A tyrosine set in a strand of the target, a STAS domain-containing protein from the Rhizobium/Agrobacterium group, touches two loops of the starting nanobody at once. The surrounding site takes in the target's N-terminus, two helices and a loop near its C-terminus.

Target: MVPEILTLPSSLSIRGITAAHESLLDALKTNKAVTIDIPADAHADLSFIQLIEASRVYARTEGKYVTLMKPASQSVLDTLRRGGFLNDMDEASRLFWLHGKEIQ

Starting nanobody: EVQLVESGGGLVQAGGSLRLSCAASGSTFGFNPMGWYRQAPGKQRVVVASISIYGTTVYSNSVKGRFTISRDNAKNTVYLQMNSLKPEDTAVYYCWLLDYSERLYWGQGTQVTVSS

Backbone model:
């Protein structure tokens, strides 16, 4: 079984997040496993981080699997830092967002 | 229940190479993230490498360019090719797997000792 790949748009701020939310919800409703491809040039803000975090909770509750295809880009990493998510990040979250990449 | 069995460790001279293997068994699927930790005596376990089902890899800065992680999804096996080994690579190497409930599994580890 191969996870469904969901490629997100490059605009992942408040204006683009409704479409991303609907796409991610649909993918998780119809698939056991979804791999999210965030474009390297994506413009993500805190609302996007919160959407992904909510999707992790949903997936855990429903026995489903969600991953990132690549570790967080610098843009996403900067947003994680600004939102305080990097402080005392647990191991599962570090593996989810960074795939084990060292945080600076 | 997931079980991870590491193999391929041993004693090697600096500059040498080793290839570690880790076979996963139990209630797993081939789309789990997998990778390697290492732990030197008295130190915290640190991530060495990770690999996604699609082959996307991450390496710690200390091993980048020297170690290569790969996987065979049909065998639920992950490999770590370790080249240009240094004494500071001496550690117990643990394979890890993250399941869909975000539970982290690892095995008993395999010792790698690099002599100068």
């Amino acid at each position: 079984m191969v996870p469904e790949i969901l490629t997100l748009p490059s605009s992942l701020s408040i204006r683009g997040i409704t479409a991303a939310h609907e796409s991610l919800l649909d993918a998780l409703k119809t698939n056991k496993a979804v791999t999210i491809d965030i474009p390297a040039d994506a413009h993500a803000d805190l609302s996007f981080i919160q959407l992904i975090e909510a999707s992790r909770v949903y997936a855990r509750t429903e026995g489903k699997y969600v991953t990132l295809m690549k570790p967080a880009s610098q843009s996403v990493l900067d947003t994680l830092r600004r939102g305080g998510f990097l402080n005392d990040m647990d191991e599962a979250s570090r593996l989810f967002w960074l795939h084990g990449k060292e945080i600076q | 229940e997931v079980q991870l069995v590491e193999s391929g460790g041993g004693l090697v001279q600096a500059g040498g190479s080793l290839r570690l293997s880790c076979a996963a068994s139990g209630s797993t699927f081939g789309f789990n993230p997998m990778g390697w930790y290492r732990q030197a005596p008295g130190k915290q376990r640190v991530v060495v490498a990770s690999i996604s089902i699609y082959g996307t890899t991450v390496y710690s800065n200390s091993v980048k360019g020297r170690f290569t992680i790969s996987r065979d999804n049909a065998k639920n096996t992950v490999y770590l090719q370790m080249n240009s080994l240094k004494p500071e690579d001496t550690a117990v190497y643990y394979c890890w797997l993250l399941d869909y409930s975000e539970r982290l599994y690892w095995g008993q580890g395999t010792q790698v000792t690099v002599s100068s």

Nothing here has been assayed: all structures and effects on binding are model predictions. Numbering runs sequentially along each chain, not by an antibody scheme. Each variant is built on and compared with the incumbent, the best design so far.

## Variant 1: positions 54 and 58

The replacements are Y to K at position 54 and V to T at 58, both in CDR2. Y54 lies against target V2, I5, T35 and M69 and hydrogen-bonds to the backbone of P3, while V58 contacts target P71, H99 and K101. The pair is a large predicted loss for binding. No reliable pose emerges, though added polarity may suit these partly nonpolar patches poorly.

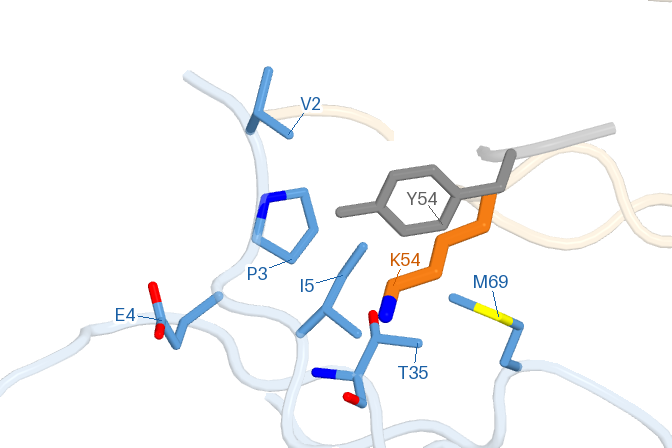
Y to K at 54, overlaid on the incumbent's pose near target P3, I5, T35 and M69, with the old side chain gray, the new orange and target residues blue. These views use one predicted model apiece and draw its polar contacts as dashes; the text counts only contacts that most of the models share.

## Variant 2: positions 33 and 58

P to A at position 33 alters a CDR1 residue resting on the target's central tyrosine, Y65, and V to I at 58 enlarges the side chain against target P71. Introduce both and the model gives a steep decline in binding. Without a dependable pose, a loosened loop and crowding remain conjectures.

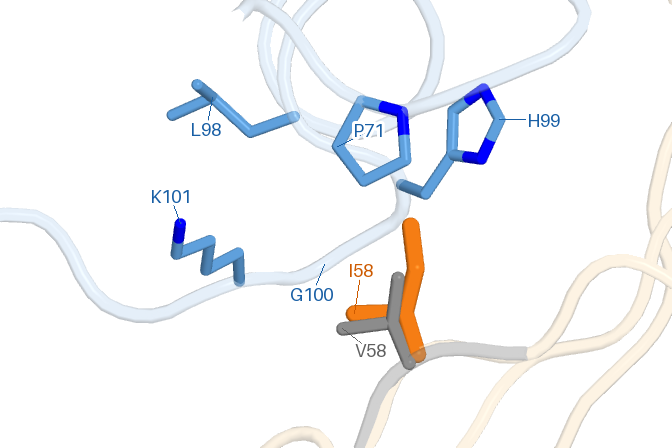
V to I at 58, overlaid on the incumbent's pose near target P71, H99 and K101.

## Variant 3: positions 54 and 100

Y to L at position 54 removes the ring beside target P3, and Y to V at 100 removes the CDR3 ring against target G63 and Y65. Were the binder to take on both, the expected result would be a loss of binding. The model cannot place this variant with confidence, and neither replacement can be singled out.

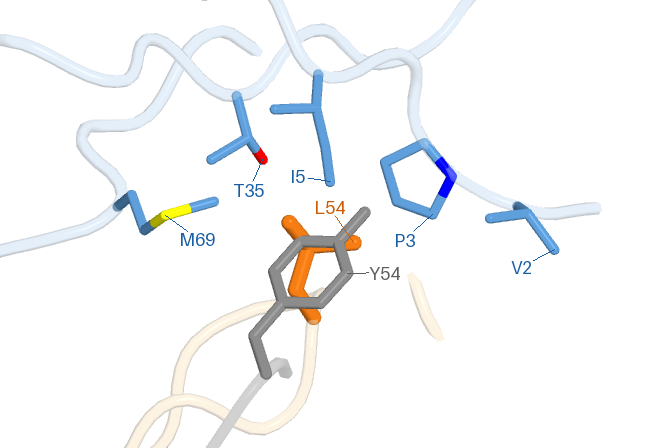
Y to L at 54, with target P3, I5, T35 and M69.

## Variant 4: positions 54 and 98

Y to R at position 54, again beside target P3, accompanies L to I at 98, a CDR3 residue that grazes target Y65, A92 and L95. Think of the pair as a severe downgrade to predicted binding. The pose is uncertain, but as with lysine, positive charge may be unwelcome at 54.

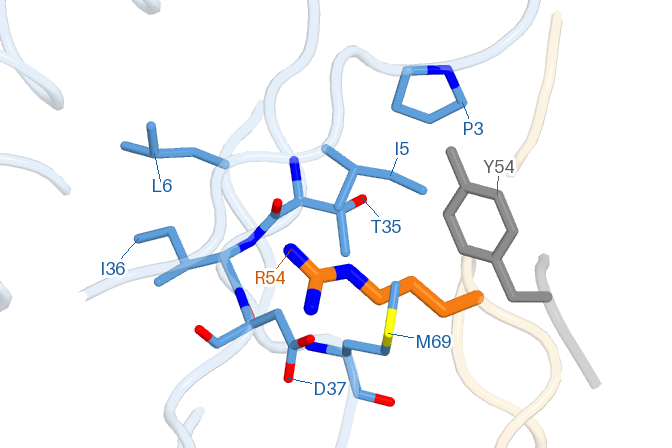
Y to R at 54, overlaid on the incumbent's pose near target I5, T35 and D37.

## Variant 5: positions 32 and 103

N to S at position 32 shortens a residue that brushes target Y65, and R to K at 103 alters one with no lasting target contact. Together they are a predicted gain for binding, and both are carried forward. Their own contacts are unchanged, but binder T28 now meets Y65 while binder P33 leaves it, so the benefit may come from CDR1 resettling.

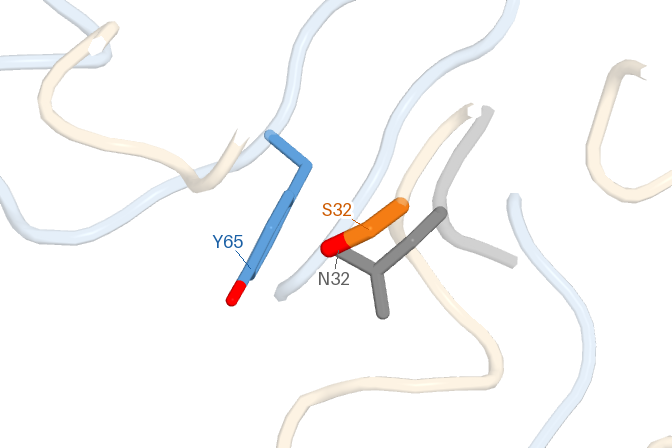
N to S at 32, with target Y65.

## Variant 6: positions 100 and 104

Y to Q at position 100 replaces the ring on target G63 and Y65, and L to V at 104 trims the side chain on target E91 and L95. Introduce these and computed binding shows essentially no shift, so the incumbent stays. Q100 contacts and hydrogen-bonds to Y65, and V104 adds target A92, perhaps offsetting the lost bulk.

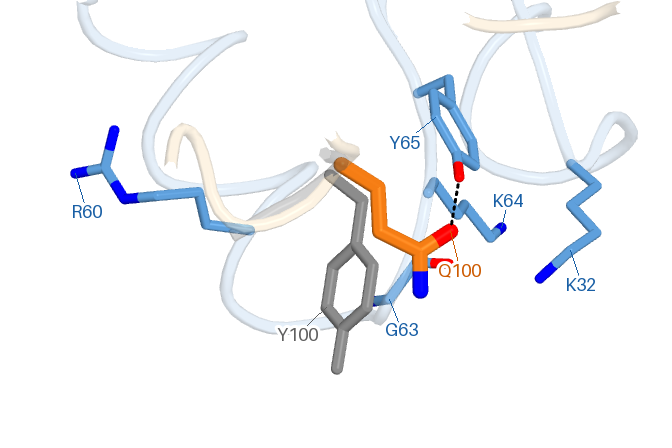
Y to Q at 100, with target G63 and Y65.

## Variant 7: positions 53 and 104

I to V at position 53 shortens a CDR2 residue touching target P3, while L to Y at 104 brings a ring to target E91 and L95. Were the binder to adopt both, the model would expect improved binding, and this becomes the incumbent. V53 only skims target T67, and Y104 only skims the helix. Binder S52 gains a hydrogen bond to target H99, but binder Y37 and S50 each lose one, so the contacts do not explain the gain.

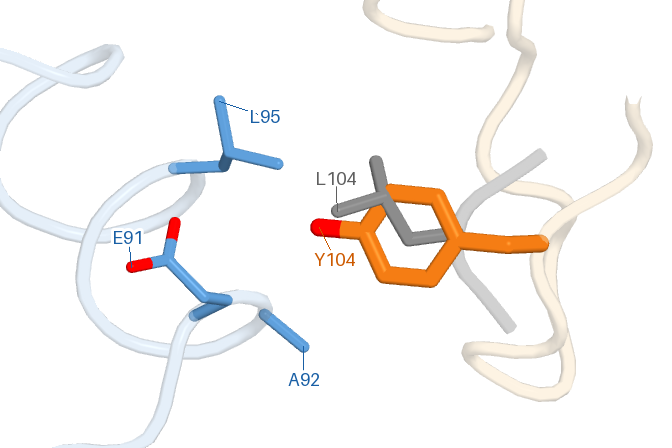
L to Y at 104, with target E91, A92 and L95.

## Variant 8: positions 28 and 104

T to Y at position 28 replaces a CDR1 residue that touches target K32 and hydrogen-bonds to Y65. Y to L at 104 reverses the ring lightly touching the target helix. Think of this as an upgrade to modelled binding; both replacements are kept. Y28 lies against Y65, L104 regains E91 and L95, and binder F31 reaches target K32. Closer packing at either end could be responsible.

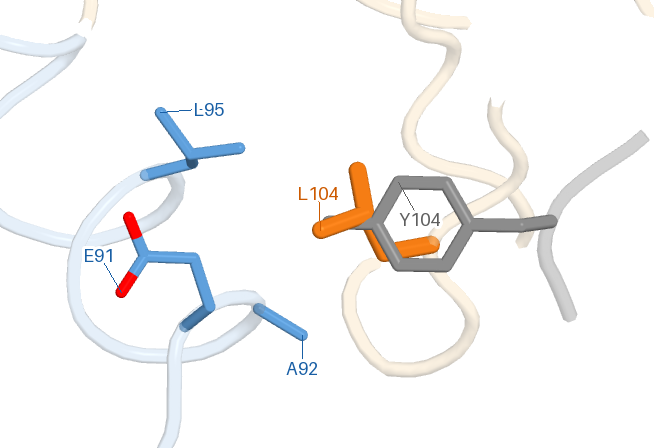
Y to L at 104, with target E91, A92 and L95.

## Variant 9: positions 31 and 32

F to I at position 31 removes a CDR1 ring spanning target M1, V2, P3, K32, A33 and Y65, and S to G at 32 removes a slight contact with Y65. The combination is a heavy predicted loss for binding. Neither new residue holds the target, and the pose shifts, plausibly because a more flexible loop has lost its anchor.

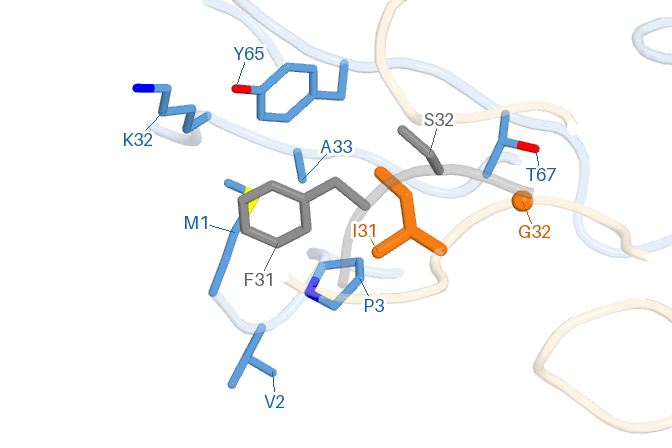
F to I at 31 and S to G at 32, with target M1, P3, A33 and Y65.

## Variant 10: positions 28 and 31

Y to T at position 28 takes a ring off target Y65, and F to N at 31 takes another from between Y65 and the target's N-terminus. Introduce both and predicted binding declines. T28 still touches Y65, but N31 keeps only target A33 and Y65, probably being too small to cover the patch.

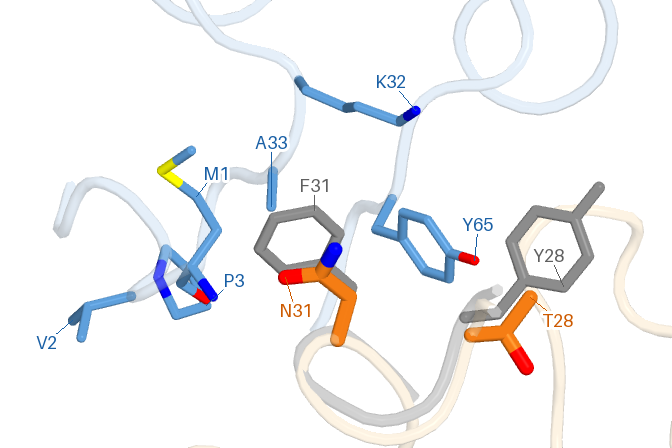
F to N at 31 and Y to T at 28, with target M1, P3, A33 and Y65.

## Variant 11: positions 31 and 100

F to M at position 31 changes the same broad contact, and Y to L at 100 replaces a ring now touching target R60, G63, K64 and Y65. Were the binder to accept both, a large loss of binding would be expected. M31 retains target M1 and Y65, and L100 only Y65, suggesting that hydrophobicity alone cannot reproduce the fit.

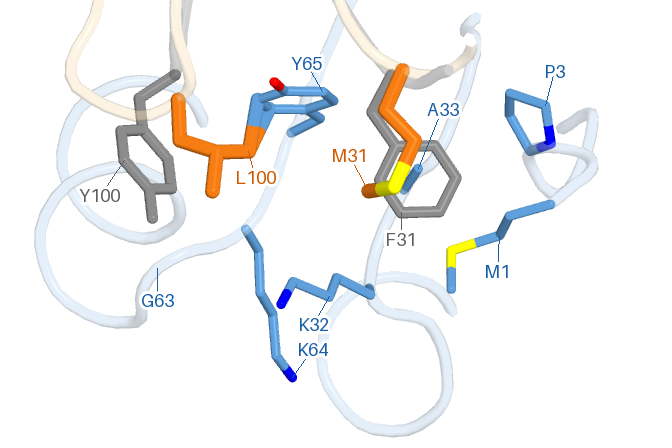
F to M at 31 and Y to L at 100, with target M1, G63 and Y65.

## Variant 12: positions 50 and 54

S to N at position 50 alters a CDR2 residue hydrogen-bonded to the backbone of target H99. Y to V at 54 removes the ring on target P3, I5, T35 and M69. Think of the pair as a predicted upgrade to binding, giving a new incumbent. N50 keeps the bond, V54 touches just P3 and T35, and binder Y28 reaches target M1. Binder E102 also gains a salt bridge to target R56. Tyrosine is thus dispensable at 54, and a compact residue may let the loops seat better.

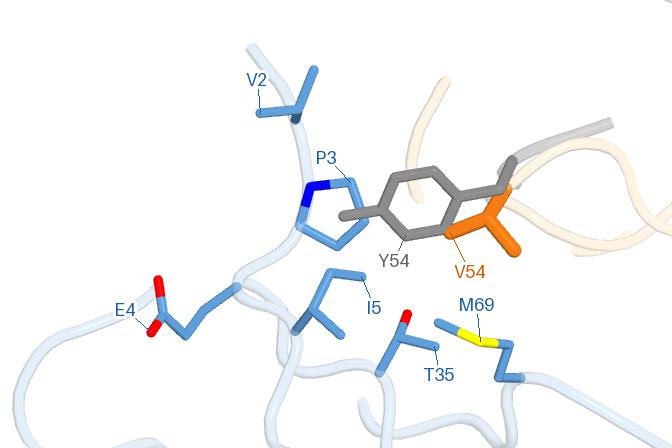
Y to V at 54, with target P3, I5, T35 and M69.

## Variant 13: positions 33 and 102

P to S at position 33 changes a residue grazing target T67, and E to N at 102 neutralizes the CDR3 partner of target R56 and R60. This is a large computed loss for binding. S33 still grazes T67, while N102 offers just a hydrogen bond to R56. Losing the salt bridges is the likelier cause, although the proline may matter too.

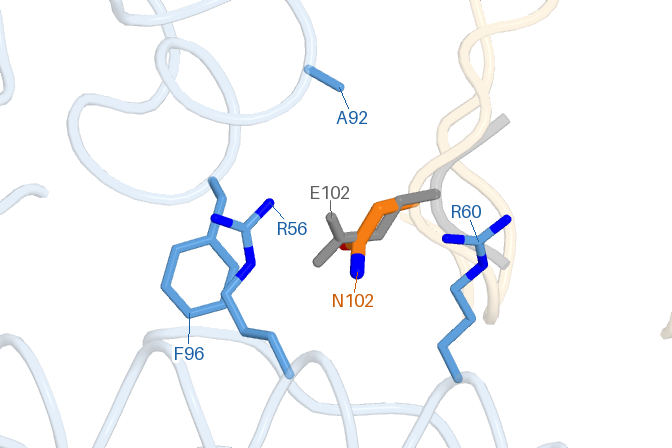
E to N at 102, with target R56 and R60.

## Variant 14: positions 31 and 58

F to L at position 31 replaces the ring by the target's N-terminus, and V to E at 58 puts a charge against target P71 and K101. Introduce them and modelled binding falls sharply. L31 misses target V2, P3 and K32, and E58 keeps both neighbours without forming a salt bridge. Thinner packing and an unpaired charge may each contribute.

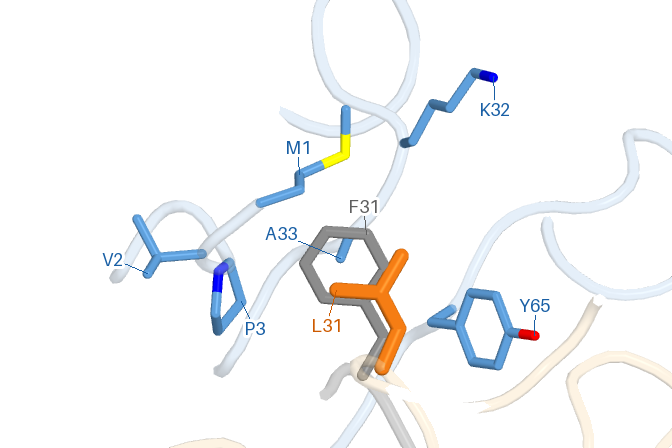
F to L at 31, with target M1, V2, P3, K32, A33 and Y65.

## Variant 15: positions 58 and 100

V to T at position 58 adds a hydroxyl beside target P71 and K101, and Y to W at 100 enlarges the ring on target G63 and Y65. Were the binder to carry both, predicted binding would weaken. W100 adds target R60, but T58 trades P71 for target H99, and binder N50 loses its hydrogen bond there. The cost may therefore lie in CDR2.

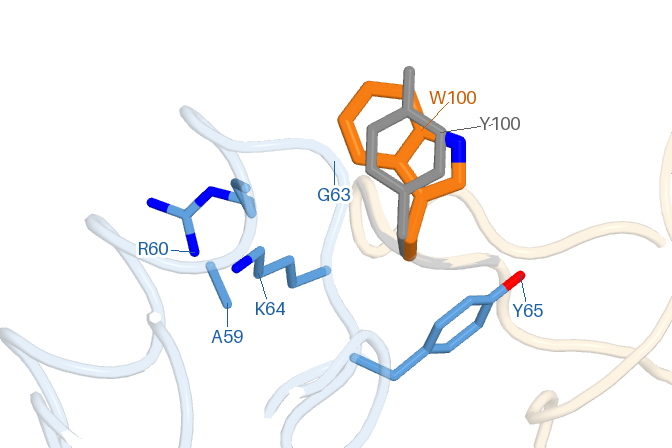
Y to W at 100, with target R60, G63 and Y65.

## Variant 16: positions 31 and 50

F to I at position 31 removes the ring between target M1 and Y65, and N to L at 50 removes the side chain bonded to target H99. Think of this as a major downgrade to expected binding. No trustworthy pose results, perhaps because two separate footholds go at once.

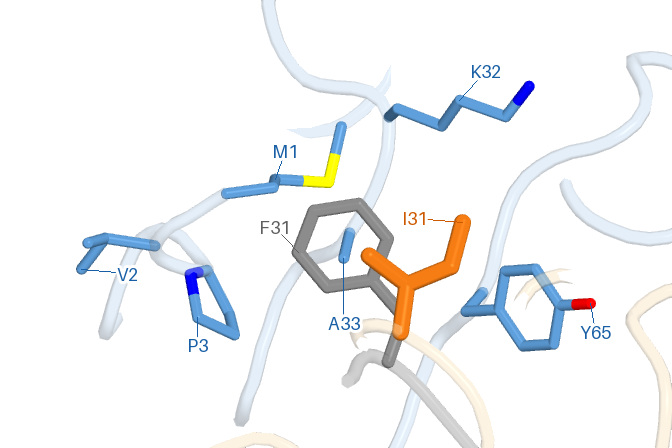
F to I at 31, with target M1, P3, A33 and Y65.

## What the target wants

The best design is variant 12, which has a confidently modelled interface and is predicted to bind far better than the start. It carries Y28, S32, N50, V53, V54 and K103.

Its sequence: EVQLVESGGGLVQAGGSLRLSCAASGSYFGFSPMGWYRQAPGKQRVVVANISVVGTTVYSNSVKGRFTISRDNAKNTVYLQMNSLKPEDTAVYYCWLLDYSEKLYWGQGTQVTVSS

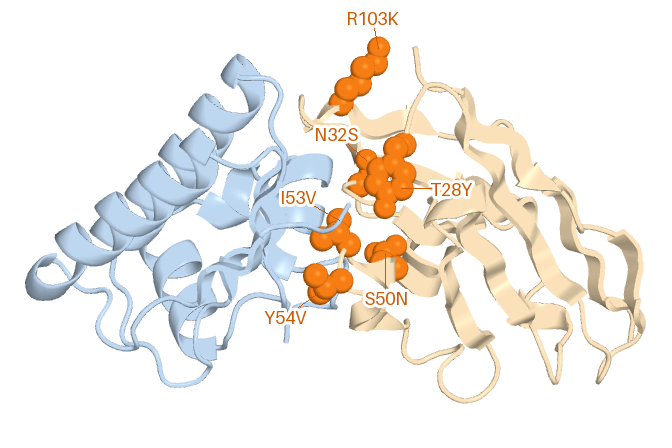
The whole complex, with the target pale blue, the binder pale orange and side chains that differ from the start as orange spheres.

Because replacements come in pairs, preferences at single positions are inferences. The predictions most consistently favor phenylalanine at binder position 31, bridging the target's N-terminus and Y65; every variant lacking it fares worse. They also favor glutamate at 102 against target R56 and R60, a small hydrogen-bonding residue at 50 for the backbone of target H99, and valine at 58 against target P71.

Position 54 accommodates valine or tyrosine, and 104 is fairly permissive, with leucine retained against target L95. At 100, tyrosine suits target Y65, though glutamine appears tolerable. Binder Y37, T56, N61 and W96, never varied, supply further contacts. The predictions argue against positive charge at 54, polar or larger residues at 58, aliphatic residues at 100, and giving up the proline at 33.